Side-chain choices in a minibinder against a Nocardia y4mF-family transcriptional regulator

Target sequence, possibly one domain of the regulator: MPVSRTVISGFDPAALAAAMDRAGFDVSALVRRSRVGKSTIQHWLGGTRRPQIHQLAKVAEALEVKLSDLIVVAPEARMLSYYRNIRGCTQVDIATAAGLPTSTVSTIERGELLSLTDAVVTKLAAALEISEAEFRDAYRRTQDRPPGTPA

Starting binder, 91 residues: MSAEEELRRAEREARRRARRILAVLERMEESADPEEREEIQAHRESLRDFERAFRRAESEEERQALVIAARFVLEFVREFIEELRRRRRRQ

Co-folded model of the target and the binder:
């Protein structure tokens, strides 16, 4: 399955199941409340399909949980894409908020720039609503990720 | 019966049911066309990943989450098997 920028790294099917159980939702109820299709939700729960952020946001809203309840990543493994995903934003959304080209955001999220200007850090950290220190830490984690590890 | 004993029973039941379903899928795969085979293999892999998660679980909380998840996953695969049987009756 090809990797896509709209596909979420860190989505946890068991976290979704637990959130449904706590809310008292079966799949049918979640379909009705979120307007996300039954096949889609079942494939997410089965781990056979990763959600797109827009659809997962509808499900999180229906279950009255945060996206960070469904996207489970240990603090020391959080890369830049984590902070975007828990806000329910695409790369286009963050690029628009930061006043940067989408391709620049994509390149940064892959850890491919040797250095970042202070201005870029300020703009992106503000758009992601994290500190500049946490932004730089997340960028370093992205750059240092093992080969084959998706950003 | 304690909550811990109930959880362990639910886990054993979920894992037994998963094994029975894997056997059904394996038999159905033998007569599947290429597209059905791909679908069946995806569900088999999902159930094997699930079994590995149970084996790796280190806390009661992790096991409880897996038992809850098992309910939804086994229902999904059961519905898939029913759909395959329905398709085959029409042919």
């Amino acid at each position: 399955m090809p990797v896509s920028r709209t596909v979420i790294s860190g989505f946890d099917p068991a976290a979704l199941a637990a959130a449904m159980d706590r809310a008292g939702f079966d799949v049918s109820a979640l379909v009705r409340r979120s307007r996300v299709g039954k096949s889609t939700i079942q494939h997410w729960l089965g781990g056979t399909r990763r959600p797109q952020i827009h659809q997962l946001a509808k499900v999180a809203e229906a279950l009255e949980v945060k996206l960070s309840d469904l996207i489970v990543v240990a603090p020391e493994a959080r890369m830049l894409s984590y902070y975007r995903n828990i806000r329910g934003c695409t790369q286009v959304d963050i690029a628009t908020a930061a006043g940067l080209p989408t391709s620049t955001v994509s390149t940064i999220e892959r850890g491919e720039l040797l250095s970042l200007t202070d201005a870029v850090v300020t703009k992106l950290a503000a758009a992601l609503e994290i500190s500049e220190a946490e932004f730089r830490d997340a960028y370093r984690r992205t750059q240092d990720r093992p080969p084959g590890t998706p950003a | 019966m304690s909550a811990e004993e109930e959880l362990r029973r639910a886990e054993r039941e979920a894992r037994r049911r998963a094994r029975r379903i894997l056997a059904v899928l394996e038999r159905m795969e033998e007569s599947a066309d290429p597209e059905e085979r791909e679908e069946i293999q995806a569900h088999r892999e999902s159930l094997r990943d699930f079994e590995r998660a149970f084996r790796r679980a280190e806390s009661e909380e992790e096991r409880q989450a897996l038992v809850i998840a098992a309910r939804f996953v086994l229902e999904f695969v059961r519905e898939f098997i029913e759909e395959l049987r329905r398709r085959r009756r029409r042919q």

The site on the target includes the helical residues P13, A14, A17, A18, M20, D21, V27, K38, Q42, H43, L45 and G46, and the loop residues F25, D26, G47 and T48. At the start, the binder's helix 3 makes most of the contact: I68 rests on target A17 and D21, A69 on A14, F72 on A17, M20, V27 and L45, and F76 on Q42 and H43. Binder E79 forms a salt bridge with target K38 and a hydrogen bond with Q42. From helix 2, binder S46 hydrogen-bonds to the backbone of target G46.

All structures and binding outcomes here are computer predictions, not measurements. Each design is made from the parent, the best design so far, and compared with it. Mutations always refer to the binder.

1. The design with E6→R, D49→N and Q64→E is a far better predicted binder. Position 6 in helix 1 and position 64 in helix 3 have no steady target contact before or after. In helix 2, D49 has none either, but N49 hydrogen-bonds to the backbone of target G46 and G47. An amide can donate to backbone carbonyls, as a carboxylate cannot, which is a plausible explanation, though the mutations are not separated. The pose also shifts: binder E45, S46 and A65 settle against target T48, G46 and A14 respectively, while binder F76 leaves H43 and E79 loses its bonds to K38 and Q42. All three mutations are carried forward.

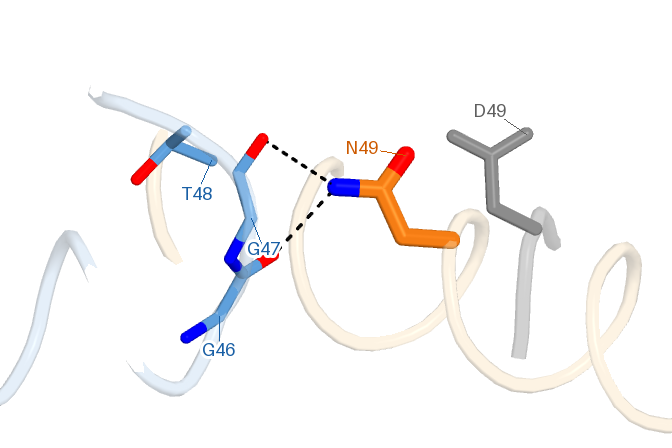
D49→N beside target G46, G47 and T48, with the old side chain gray, the new one orange and the target's residues blue. Each close-up shows one of several predicted models, with close polar atoms joined by dashes; some don't hold up in repeat predictions, and the text doesn't count them.

2. F76→Q, in helix 3, is strongly disfavored by the calculation. The parent's ring lies against target Q42 and L45. Glutamine hydrogen-bonds to Q42 and reaches V27 but gives up L45. Elsewhere, binder E79 regains its salt bridge to target K38, and binder A65 leaves A14. The new polar bonds apparently cannot replace a broad nonpolar face, and F76 stays.

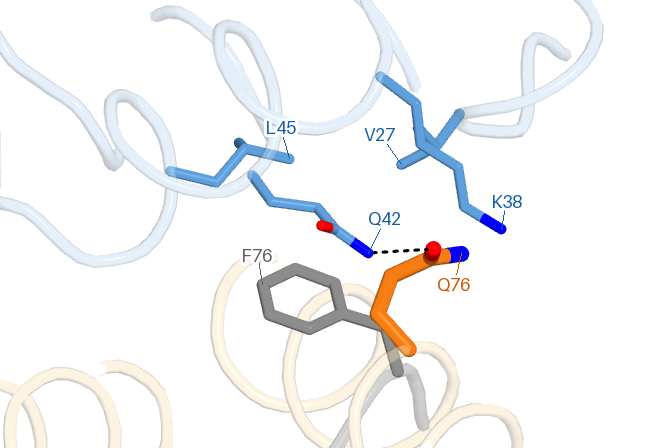
F76→Q with target V27, K38, Q42 and L45.

3. F76→N is predicted to diminish binding sharply. The shorter amide also touches and hydrogen-bonds to target Q42 while losing L45, again with the E79 salt bridge restored and the A65 contact gone. A hydrogen bond that merely replaces one to water gains little, which may be why neither amide matches the ring. The parent is kept.

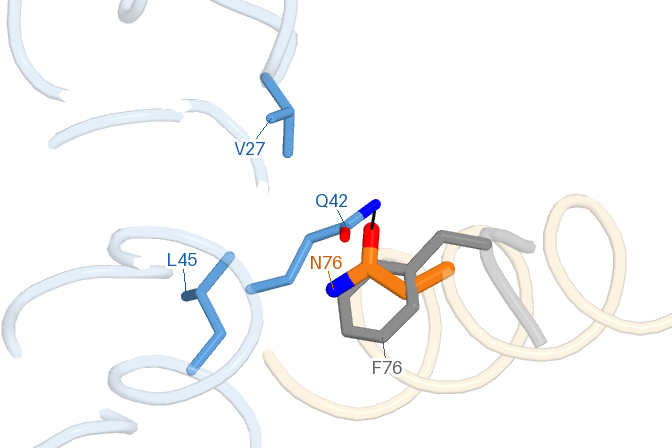
F76→N with target V27, Q42 and L45.

4. With F76→D, the design is much less likely to bind, by the model. No reliable pose emerges, so there are no new contacts to inspect. Aspartate removes the ring that covers target Q42 and L45 and probably adds the cost of shielding a charge from water. The mutation is dropped.

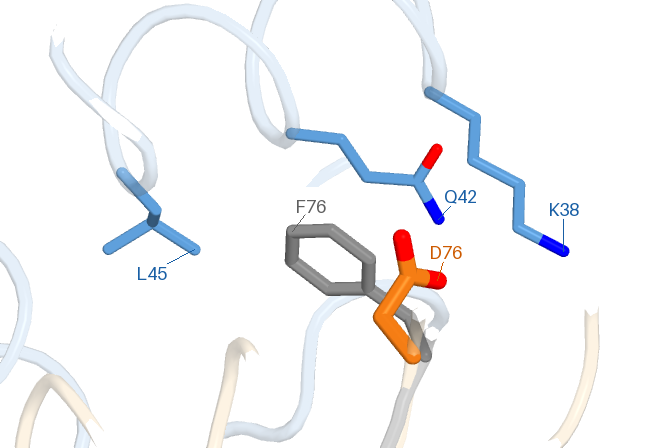
F76→D laid onto the parent's pose, with target K38, Q42 and L45.

5. N49→M gives a far poorer predicted binder. The model cannot place it with confidence. Methionine has no side-chain donor to continue asparagine's hydrogen bonds to the backbone of target G46 and G47. This single mutation supports the idea that the loop wants a polar partner, and N49 remains.

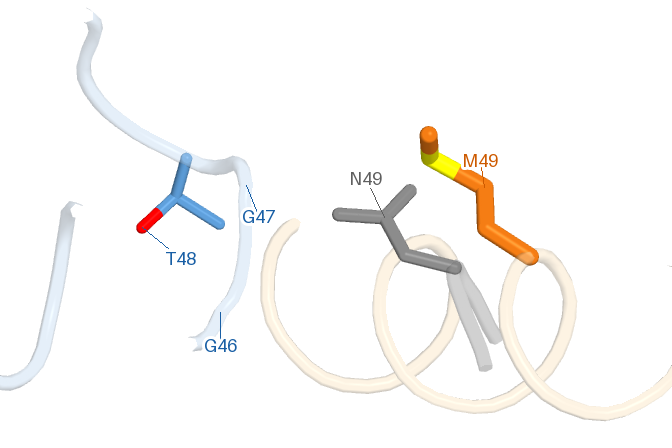
N49→M with target G46, G47 and T48.

6. Together, E45→K, L66→V and I68→M are predicted to be highly deleterious. In the parent, E45 in helix 2 leans on target T48, while in helix 3 L66 grazes A14 and I68 covers A17 and D21. The variant has no dependable pose. It reverses a charge, shortens one nonpolar side chain and makes another more flexible, and we cannot tell from this design which matters. None is retained.

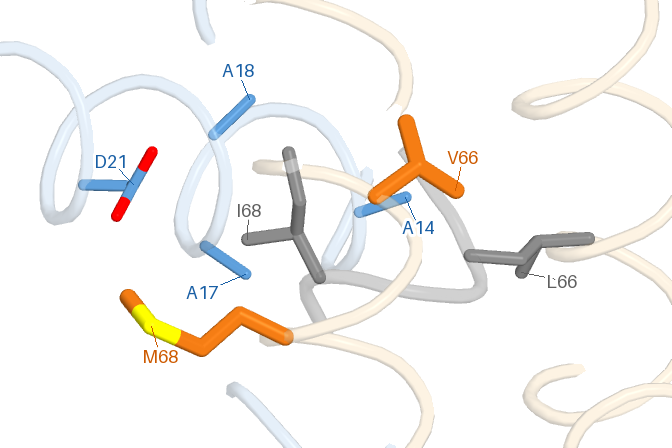
I68→M and L66→V with target A14, A17, A18 and D21.

7. I68→K makes the design far less likely to bind, by the model. Since isoleucine sits against target A17 and D21, lysine might seem a natural partner for the aspartate, yet the bound pose becomes uncertain. The position probably needs compact nonpolar packing over A17 more than a complementary charge. I68 stays.

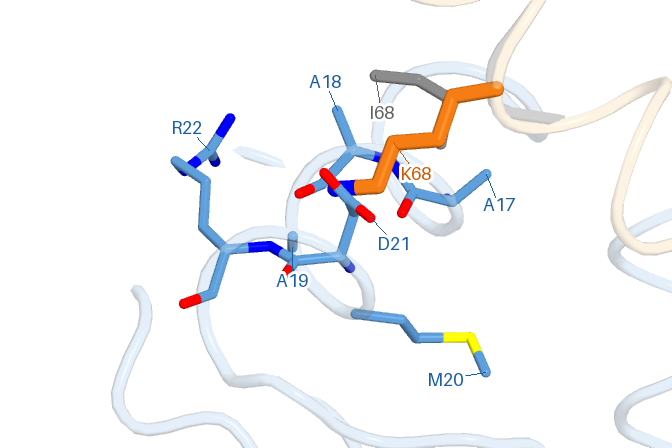
I68→K laid onto the parent's pose, with target A17, A18, A19, M20, D21 and R22.

8. S46→A is favored by the calculation. Both side chains sit against target G46, so the contacts alone do not explain the gain. Serine's initial hydrogen bond is already absent in the parent. Alanine may therefore help by removing an unused hydroxyl from a close contact, and by supporting helix 2. This design becomes the parent.

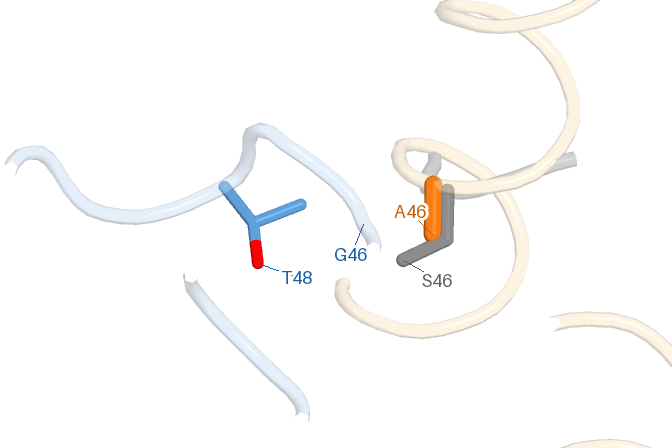
S46→A with target G46 and T48.

9. The combination A42→S, A46→G and L66→M is a much poorer predicted binder. Binder position 42, in helix 2, goes from brushing target H43 and T48 to brushing only T48, and position 66 still just grazes A14. Glycine at binder position 46 only skims target G46 and G47. Binder N49 loses its backbone hydrogen bonds and E45 leaves T48, although binder F72, F76 and E79 pick up target V27, H43 and Q42 respectively. Helix 2 seems to loosen its hold, perhaps through the missing methyl group and glycine's flexibility, but no mutation is isolated. The parent is unchanged.

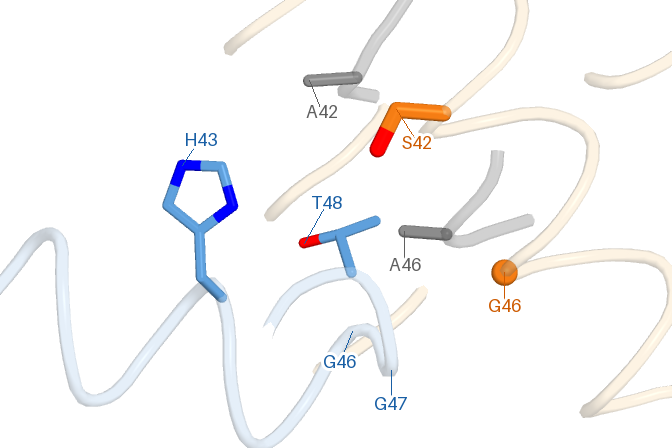
A46→G and A42→S with target H43, G46, G47 and T48.

10. E79→L, in helix 3, is predicted to diminish binding greatly. Glutamate is only in marginal contact with target K38, and leucine has no steady target contact. So small a difference hardly explains the result. Longer-range attraction to the lysine may matter, or leucine may be unsuited to an exposed position. E79 is kept.

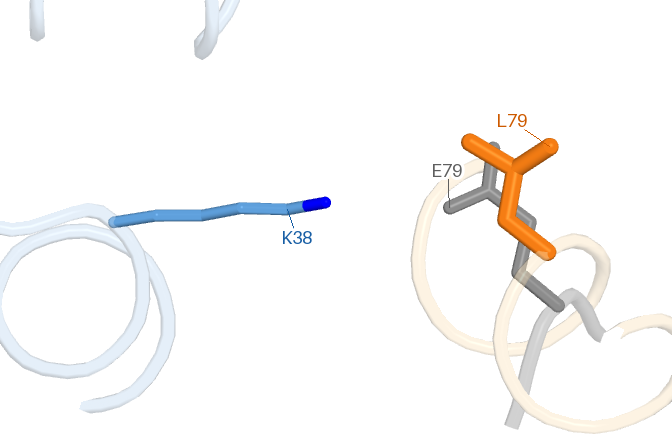
E79→L with target K38.

11. A42→T, E45→K and F72→R are, as a set, heavily disfavored by the calculation. No trustworthy pose results. In the parent, binder A42 lightly touches target H43 and T48, E45 rests on T48, and F72 covers A17 and M20. A charged arginine on that nonpolar patch is a reasonable suspect, but E45→K also appears in design 6, so the cause is unresolved. All three are discarded.

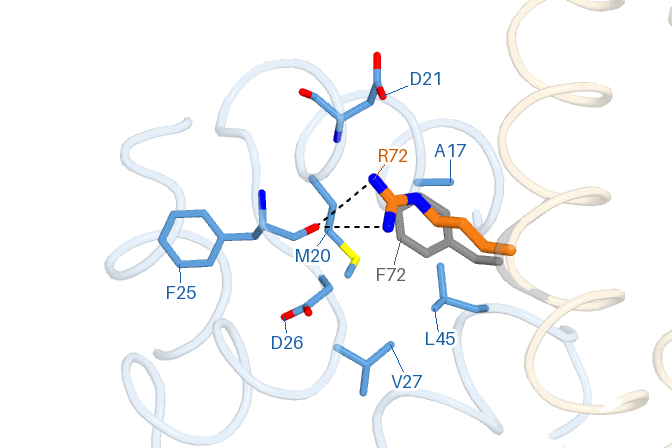
F72→R with target A17, M20, D21, F25, D26, V27 and L45.

12. R88→I is predicted to be beneficial. Neither residue, near the end of helix 3, makes steady contact with the target. Elsewhere, binder F50 gains target G46, binder F72 trades A17 for D26 and V27, and binder A69 loses A14. Any effect is presumably indirect, perhaps through reduced positive charge in the arginine-rich tail, and the contacts do not establish a cause. I88 joins the parent.

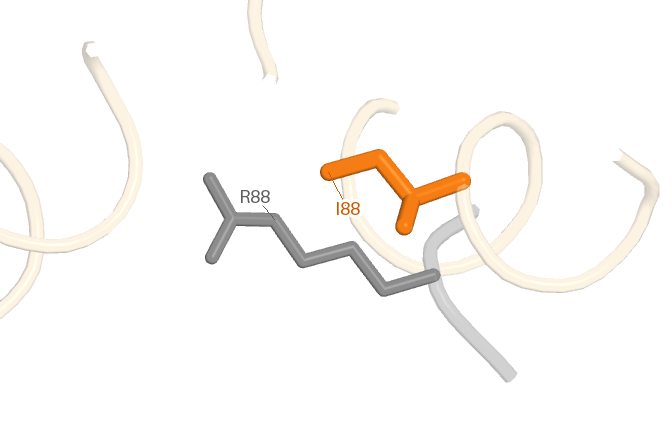
R88→I, with no target residue close enough to be drawn.

13. F76→T yields a far poorer predicted binder. In this parent the ring spans target K38, S39 and Q42, whereas threonine reaches only Q42. Binder F72 also moves back from target D26 and V27 to A17, and F50 leaves G46. As with the earlier replacements, the loss of a large aromatic surface is the likely problem, and F76 is retained.

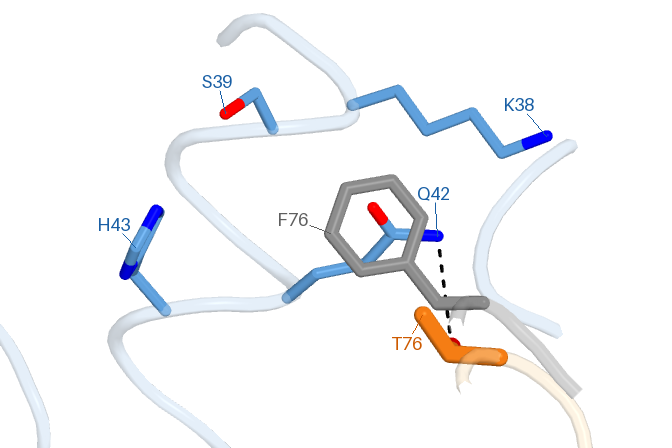
F76→T with target K38, S39, Q42 and H43.

14. L66→V is predicted to be neutral. Leucine lies against target A14, and the shorter valine hardly reaches it, so this contact seems dispensable. Binder F50 and F72 rearrange just as in design 13, which suggests that those shifts count for little. The result also points to E45→K or I68→M as the trouble in design 6, although the parent differs. L66 stays.

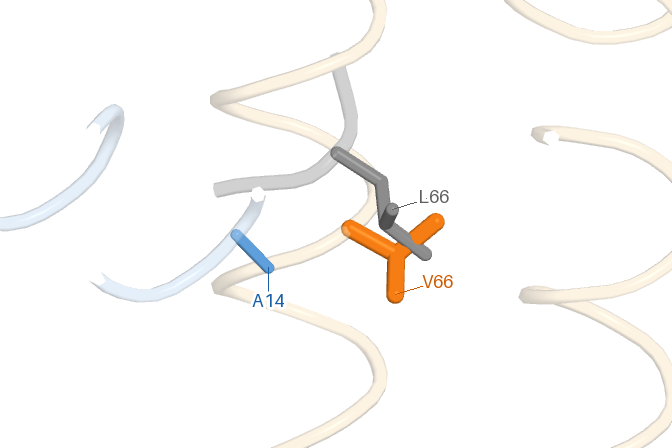
L66→V with target A14.

15. With F50→D, A65→V and F76→V, the design is far less likely to bind, by the model. Its placement is uncertain. The parent sets F50, in helix 2, against target G46, A65 against A14, and F76 against K38, S39 and Q42. Losing F76 could suffice, given the single mutations there, so we learn little about the charge at 50 or the added bulk at 65. The parent stands.

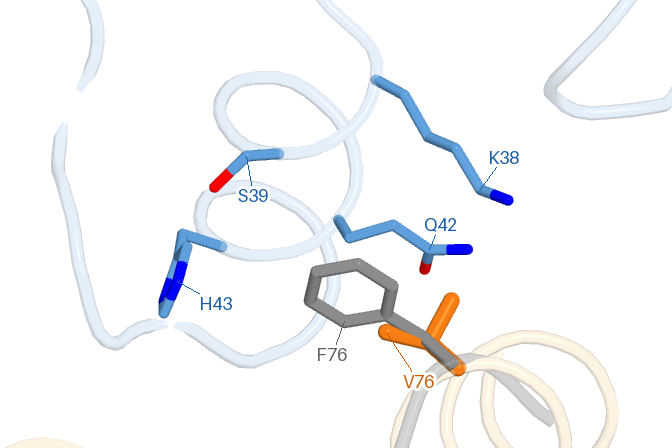
F76→V laid onto the parent's pose, with target K38, S39, Q42 and H43.

16. A69→L, in helix 3, is predicted to boost binding. Alanine only just reaches target A17 and L45, while leucine fits against P13, A14, A17 and L45. The larger side chain appears to fill spare room on a nonpolar surface. Binder R71 also gains a salt bridge to target D21, while F72 returns from D26 and V27 to A17 and F50 leaves G46. L69 is carried forward.

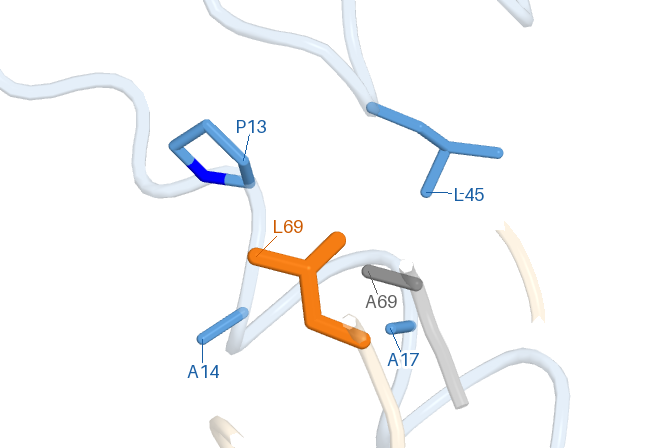
A69→L with target P13, A14, A17 and L45.

17. F72→Y is neither favored nor disfavored by the calculation. Tyrosine keeps the ring's contacts with target A17 and M20, adds V27 and L45, and hydrogen-bonds to the backbone of F25. Binder F76 gains target H43 and E79 a hydrogen bond to Q42, while binder V73 loses L45. The cost of burying a hydroxyl may offset the additions: more contacts need not mean better predicted binding. The parent keeps F72.

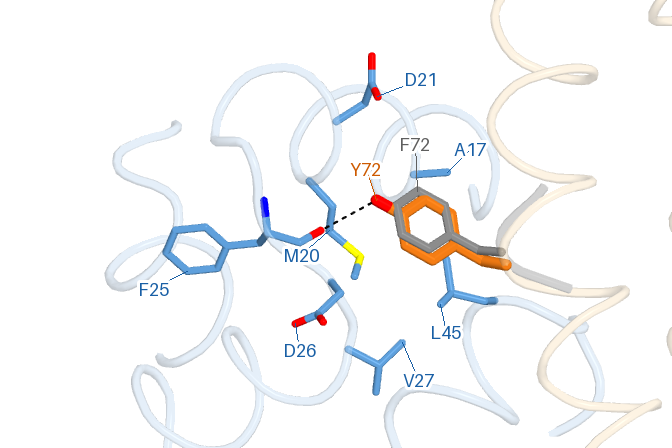
F72→Y with target A17, M20, D21, F25, D26, V27 and L45.

The best design overall is design 16, which carries E6→R, S46→A, D49→N, Q64→E, A69→L and R88→I. It is a far better predicted binder than the start, and its interface is modelled with confidence.

Final sequence: MSAEERLRRAEREARRRARRILAVLERMEESADPEEREEIQAHREALRNFERAFRRAESEEEREALVILARFVLEFVREFIEELRRRIRRQ

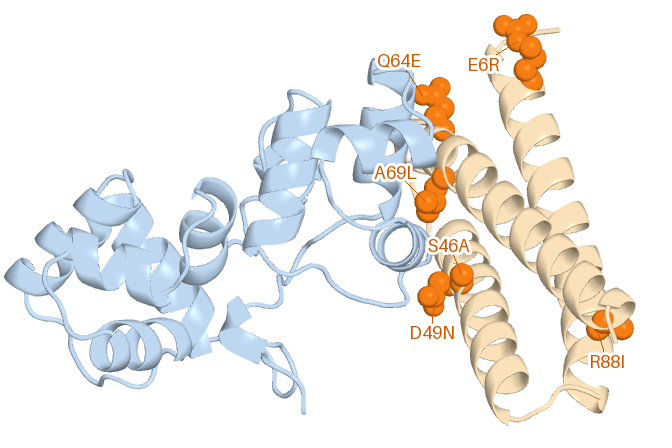
The whole final complex, with the target pale blue, the binder pale orange and the side chains that differ from the start as orange spheres.

For this target, the predictions favor a mostly nonpolar face on the binder's helix 3. Its core is I68 on target A17, A18 and D21, L69 on P13, A14, A17 and L45, an aromatic ring at 72 on A17 and M20, and F76 on Q42. Phenylalanine and tyrosine serve about equally at 72. Binder A65 and L66 border target A14, with valine tolerated at 66, and binder V73 meets L45. At the edges, binder R71 pairs with target D21, and glutamate is preferred to leucine at 79.

On helix 2, the calculation favors alanine at 46 against target G46, and asparagine at 49 to hydrogen-bond with the backbone of G46 and G47. Binder E45 rests on target T48, though its contribution is never isolated. Isoleucine at 88 is favored over arginine for unclear reasons.

By these predictions, the choices to avoid are smaller polar or charged residues at 76, lysine at 68, methionine at 49 and leucine at 79. Lysine at 45, glycine at 46 and arginine at 72 are suspect, but appear only alongside other mutations.